The starting design was a nanobody modelled against a largely helical face of PqqD, the peptide chaperone of pyrroloquinoline quinone biosynthesis, from an unclassified Rhodospirillales bacterium.

Target sequence: MNPALSEDGILVLPPWVRLRFDPVRGRHVLLAPERVLFPCPTAVAILERLGEGRRFGDLVETLAAEFDAPREVIARDVRAMMEDLLAQDFLTLRPSETVDG

Starting nanobody, numbered sequentially: QVQLQESGGGLVQAGGSLRLSCAASGSGFTIFKSGWYRQAPGKQREFVAISIFASITYAGSVKGRFTISRDNAKNTVYLQMNSLEPEDTAVYYCNVETWTGDYWGQGTQVTVSA

In CDR1, Thr30 touched target Ala80, and Phe32 lay against target Thr42, Ile46 and Met81. In CDR2, Phe53 nestled among target Thr42, Phe67, Ile74, Asp77 and Val78. In CDR3, Trp99 met target Leu37, Met81 and Leu85 and hydrogen-bonded, backbone to backbone, with target Cys40. All structures and binding effects here are a prediction model's presumably reasonable guesses, not measurements.

## Round 1

F32M+S55L+T98N+G101Y reduced predicted binding. Binder Phe32 gave up its ring for a flexible chain, while the other swaps enlarged or altered residues that had only grazed the target. The variant could not be placed reliably, so contacts did not reveal which swap mattered.

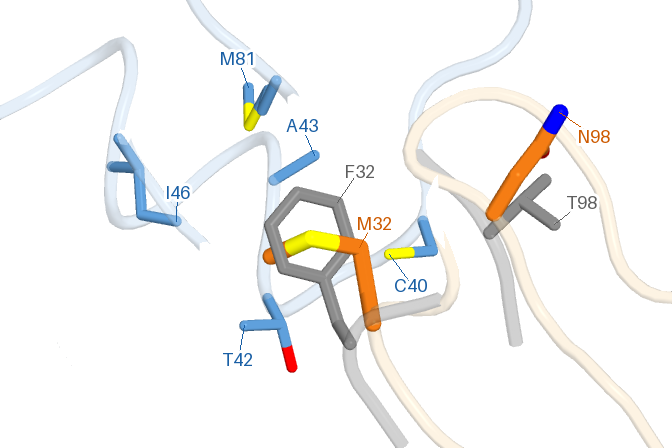
F32M and T98N near target Cys40, Thr42 and Met81, with old side chains gray, new ones orange and target residues blue. Each close-up shows one of several predicted models, with close polar atoms joined by dashes; the text follows the consensus of the predictions, so the two can differ.

## Round 2

F32W+F53H underperformed the parent in silico. No dependable pose emerged, but tryptophan may have crowded the space beside target Ile46, or the more polar histidine may have suited target Phe67, Ile74 and Val78 poorly.

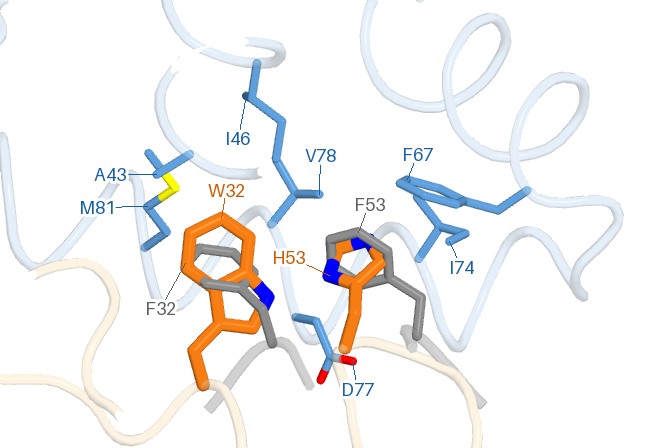
F32W and F53H with target Ile46, Phe67, Ile74 and Met81.

## Round 3

F53K+W99Y was computed to be unfavorable, and its placement was uncertain. Lysine brought a charge where binder Phe53 had mostly hydrophobic neighbors, a plausible cost that could not be separated from shrinking the ring at binder position 99.

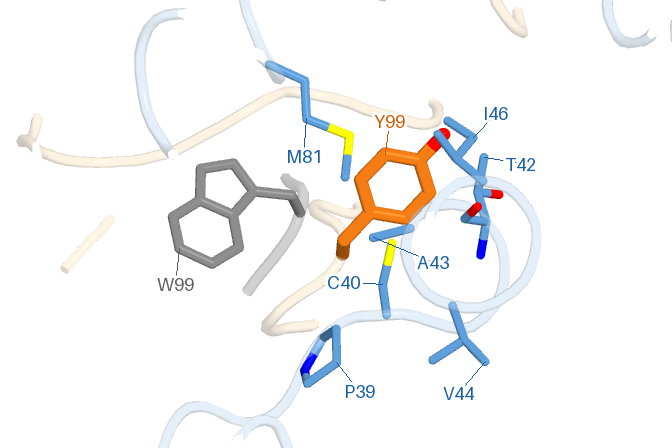
W99Y laid onto the parent's pose, near target Cys40, Ala43 and Met81.

## Round 4

Predicted binding was weaker with G28N+F53R+A54F+T100M. Binder Phe53 again became a charged residue, and Ala54, beside target Val73, became much bulkier. Either might have disrupted the CDR2 fit, though there was no trustworthy pose to show it.

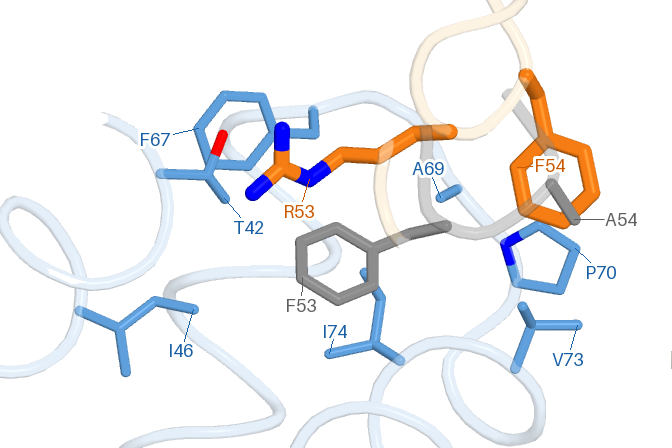
F53R and A54F with target Phe67, Val73 and Ile74.

## Round 5

F32V+S55N improved predicted binding and became the parent. The smaller Val32 kept target Thr42 but let go of Ile46 and Met81. Binder Trp99 shifted from target Leu37 toward Ala43 and Ile46, perhaps using the vacated space, while binder Asn55 brushed target Phe67 and Asp68.

Elsewhere, binder Ile52 reached target Thr42, Thr30 left target Ala80, and framework Arg70 escaped the like charge of target Arg76. Neither swap could be credited alone.

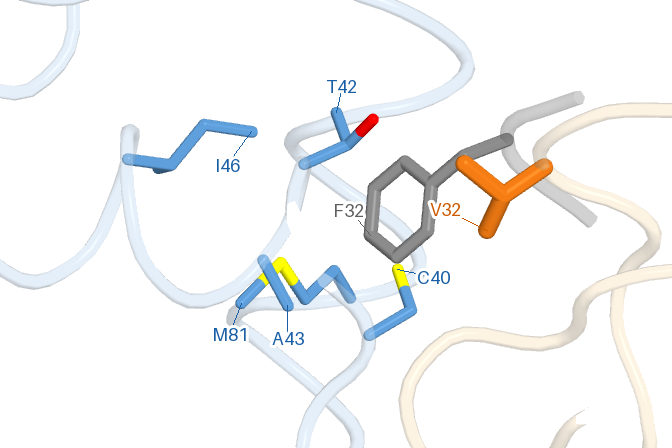
F32V with target Thr42, Ile46 and Met81.

## Round 6

T98I+D102E outperformed the parent in silico and was carried forward. Binder Asp102 had lacked a steady contact, whereas glutamate, a methylene longer, reached target Pro41. That reach may have helped. Binder Ile98 only skimmed target Cys40, as threonine had, and Thr100 lost touch with target Leu37.

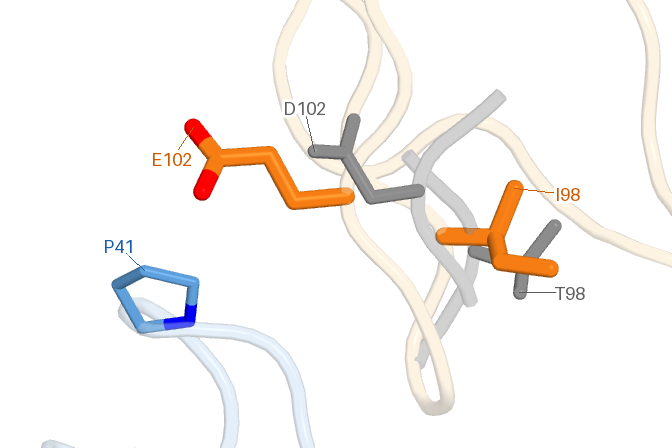
D102E and T98I with target Pro41.

## Round 7

With T30P+E97Q, predicted binding was reduced. Binder Glu97 had rested on target Cys40 and Pro41 and hydrogen-bonded to the backbone and side chain of Thr42. Gln97 kept only Cys40, and binder Glu102 also left Pro41. These losses apparently outweighed binder Pro30's new contact with target Ala80. Framework Arg70 gained a salt bridge to target Asp77 but again approached target Arg76.

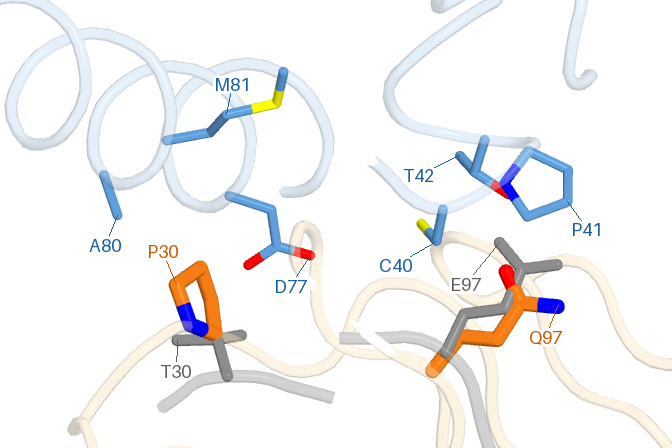
E97Q and T30P with target Pro41, Thr42 and Ala80.

## Round 8

E97Q+W99Y was computed to be strongly unfavorable. Binder Tyr99 retained target Met81 and the Cys40 backbone bond, trading Ala43, Ile46 and Asp77 for Asp84 and Leu85, with hydrogen bonds to Asp84 and Gln88. Binder Gln97 and Glu102 lost the same contacts as before. Although binder Phe53 reached target Ile46, losing tryptophan beside the small Val32 may have left that area underfilled.

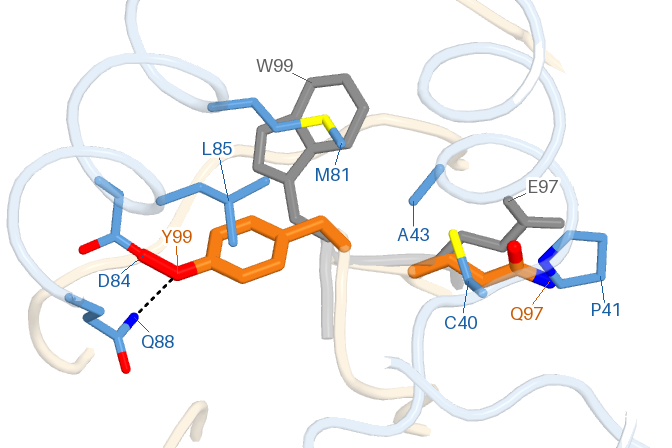
W99Y and E97Q with target Cys40, Met81, Asp84 and Gln88.

## Round 9

N55S+E97Q weakened predicted binding. In the parent, binder Asn55 hydrogen-bonded to the backbone of target Phe67 and Asp68, but the shorter serine merely grazed Phe67. CDR3 also lost its hold on target Pro41 and Thr42 again, so either loop could have been responsible.

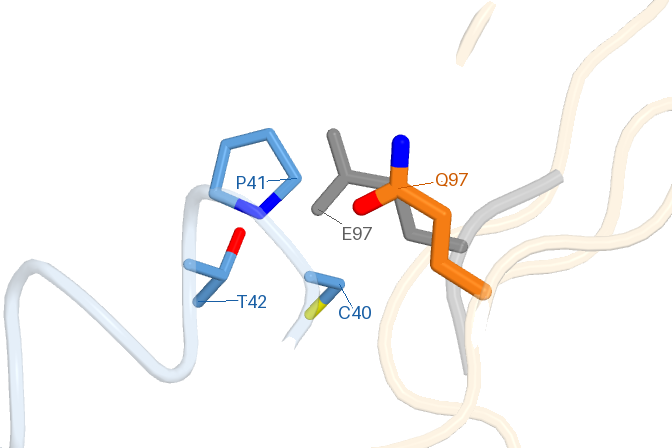
E97Q with target Cys40, Pro41 and Thr42.

## Round 10

K33S+W99K greatly underperformed in silico and gave no reliable pose. Binder Lys33 had scarcely touched target Thr42, while Trp99 had covered target Ala43, Ile46, Asp77 and Met81. A slender, charged lysine was probably a poor substitute for that broad ring, though the swap at 33 may also have contributed.

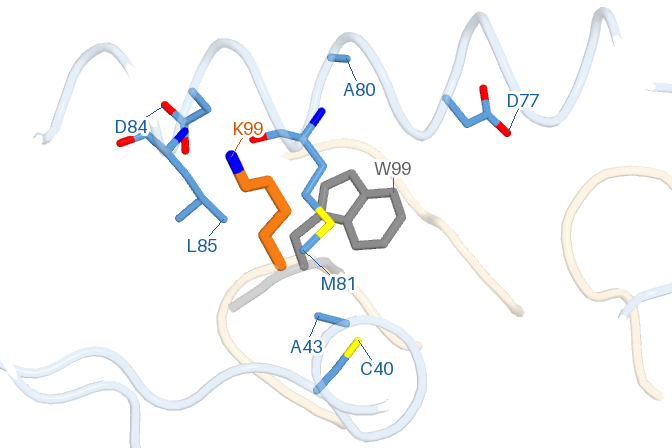
W99K laid onto the parent's pose, near target Ala43, Asp77 and Met81.

## Round 11

Predicted binding was far weaker for F53I+E97Y. With no convincing pose, the reasons were conjecture: isoleucine was hydrophobic but lacked binder Phe53's flat ring, and tyrosine was probably too bulky to reproduce Glu97's bonds to target Thr42.

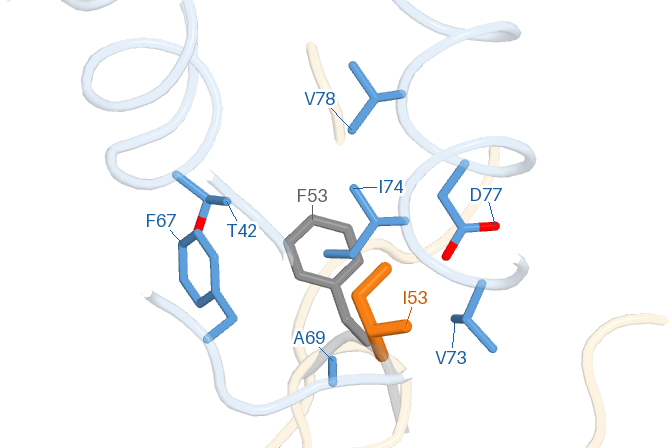
F53I laid onto the parent's pose, among target Phe67, Ile74 and Val78.

## Round 12

E97Y+E102P sharply reduced predicted binding, and the variant found no secure placement. Both binder glutamates had leaned on target Pro41. A large ring at 97 and a backbone-restricting proline at 102 may have dismantled that arrangement.

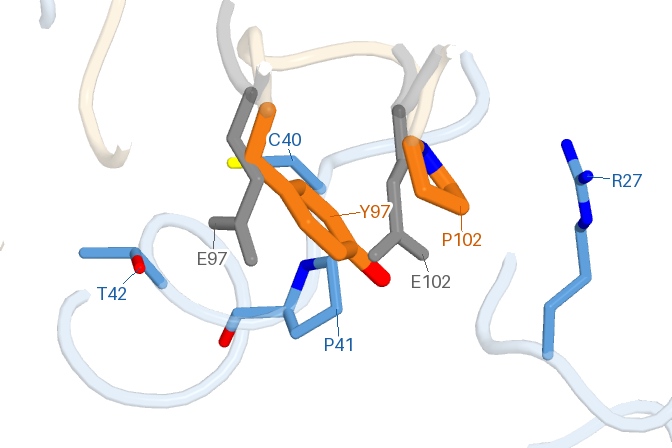
E97Y and E102P laid onto the parent's pose, near target Cys40, Pro41 and Thr42.

## Round 13

T30P+V32F+E97Q+W99Y was computed to be favorable and became the parent. The restored binder Phe32 spread beyond target Thr42 to Ala43, Ile46, Asp77 and Met81. Binder Tyr99 lay along target Met81, Asp84 and Leu85, bonding to Asp84 and the Cys40 backbone. This time, binder Gln97 kept target Pro41 and the Thr42 hydrogen bonds.

Around them, binder Pro30 gained target Asp77 and Ala80, Phe29 met target Asp84, Phe53 reached target Val73, and Asn55 bonded to target Asp68's side chain, while Ile52 left target Thr42.

E97Q+W99Y had fared badly in round 8, so adding T30P+V32F made the difference. Plausibly, Phe32 filled the space that tryptophan vacated: a swap's value can depend on its neighbors.

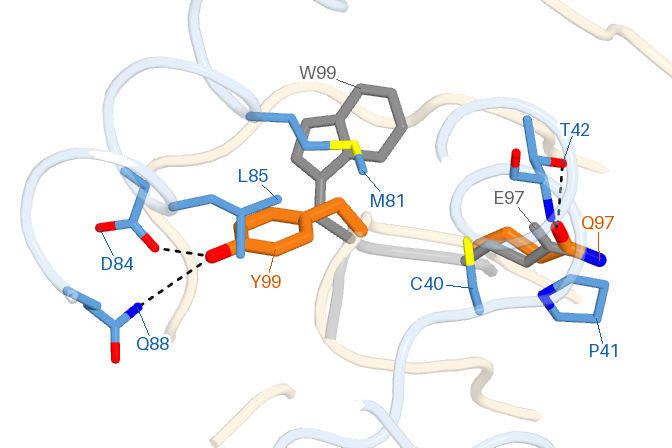
W99Y and E97Q with target Cys40, Thr42, Asp84 and Leu85.

## Round 14

K33I+E102S made predicted binding much weaker. Binder Ile33, like lysine, hardly touched target Thr42, while the short Ser102 lost target Pro41. Binder Gln97 also lost Pro41 and its bond to the Thr42 backbone, and Asn55 lost its bond to target Asp68's side chain. Glu102 may have steadied this region, but an indirect role for Lys33 remained possible.

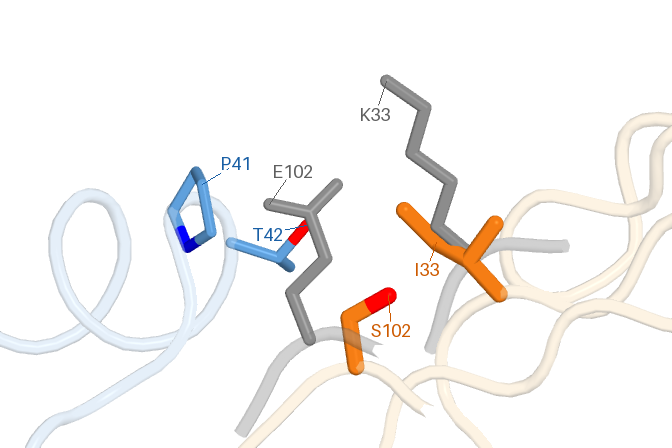
E102S and K33I with target Pro41 and Thr42.

## Round 15

A54T+Q97I+Y99F+G101L was computed to be highly unfavorable and could not be positioned with confidence. The swaps at binder positions 97 and 99 removed the polar groups facing target Thr42 and Asp84, a likely cost. Added bulk at the lightly touching positions 54 and 101 could also have interfered.

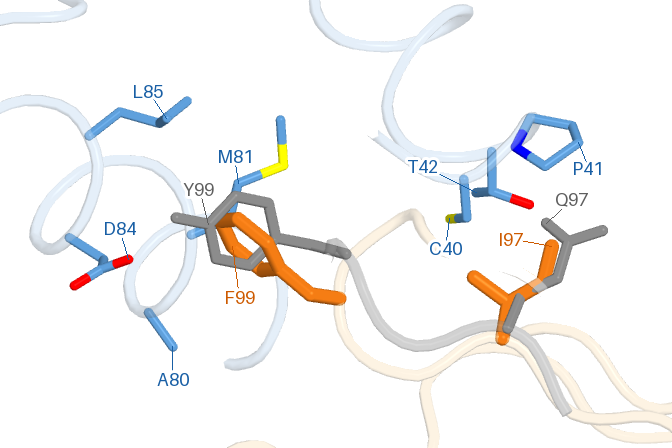
Y99F and Q97I laid onto the parent's pose, near target Thr42, Met81 and Asp84.

## Round 16

F29A+N55S+I98T+Y99W underperformed in silico by a wide margin. Binder Ala29 no longer reached target Asp84, Ser55 lost the bonds to target Asp68, and position 98 still only skimmed target Cys40. Binder Trp99 kept tyrosine's contacts and added target Leu37 and Ala43. However, binder Pro30, Phe32 and Gln97 lost target Asp77, Ile46 and Pro41, respectively. These scattered losses presumably outweighed the larger ring's gains.

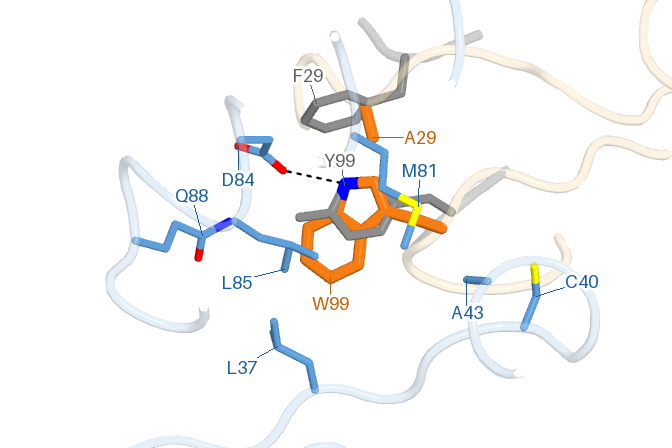
Y99W and F29A with target Leu37, Ala43, Met81 and Asp84.

## The final design

The round 13 variant was the best overall, with far stronger predicted binding than the start. It carried T30P+S55N+E97Q+T98I+W99Y+D102E.

Final sequence: QVQLQESGGGLVQAGGSLRLSCAASGSGFPIFKSGWYRQAPGKQREFVAISIFANITYAGSVKGRFTISRDNAKNTVYLQMNSLEPEDTAVYYCNVQIYTGEYWGQGTQVTVSA

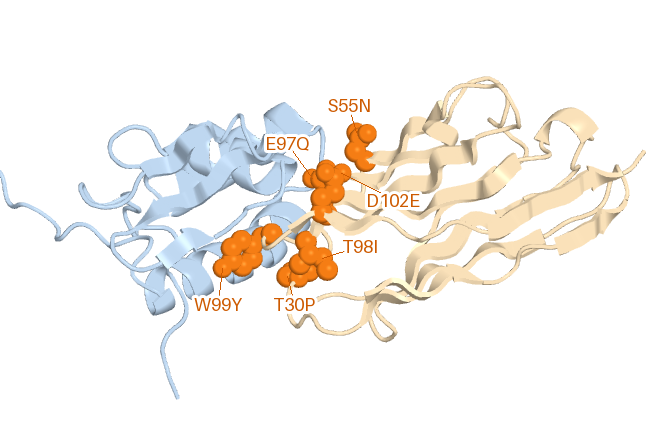
The final complex, with the target pale blue, the binder pale orange and side chains that differ from the start as orange spheres.

Against PqqD, the predictions favor an aromatic core: binder Phe53 among target Phe67, Ile74 and Val78, Phe32 over target Ala43, Ile46 and Met81, and Tyr99 along target Met81 and Leu85, bonded to Asp84 and the Cys40 backbone. Binder positions 32 and 99 seem best chosen together, since the improved designs paired valine with tryptophan or phenylalanine with tyrosine.

Around that core, they favor nonpolar packing from binder Phe29, Pro30 and Ile52, an Asn55 that bonds to target Asp68, and a Glu102 long enough to reach target Pro41. Binder position 97 appears to need hydrogen bonds to target Thr42, from glutamate or, in suitable surroundings, glutamine.

Although every swap was tested in combination, the predictions argue against replacing binder Phe53 or Lys33, putting lysine at 99, putting tyrosine or isoleucine at 97, and shortening the side chains at 29, 55 or 102.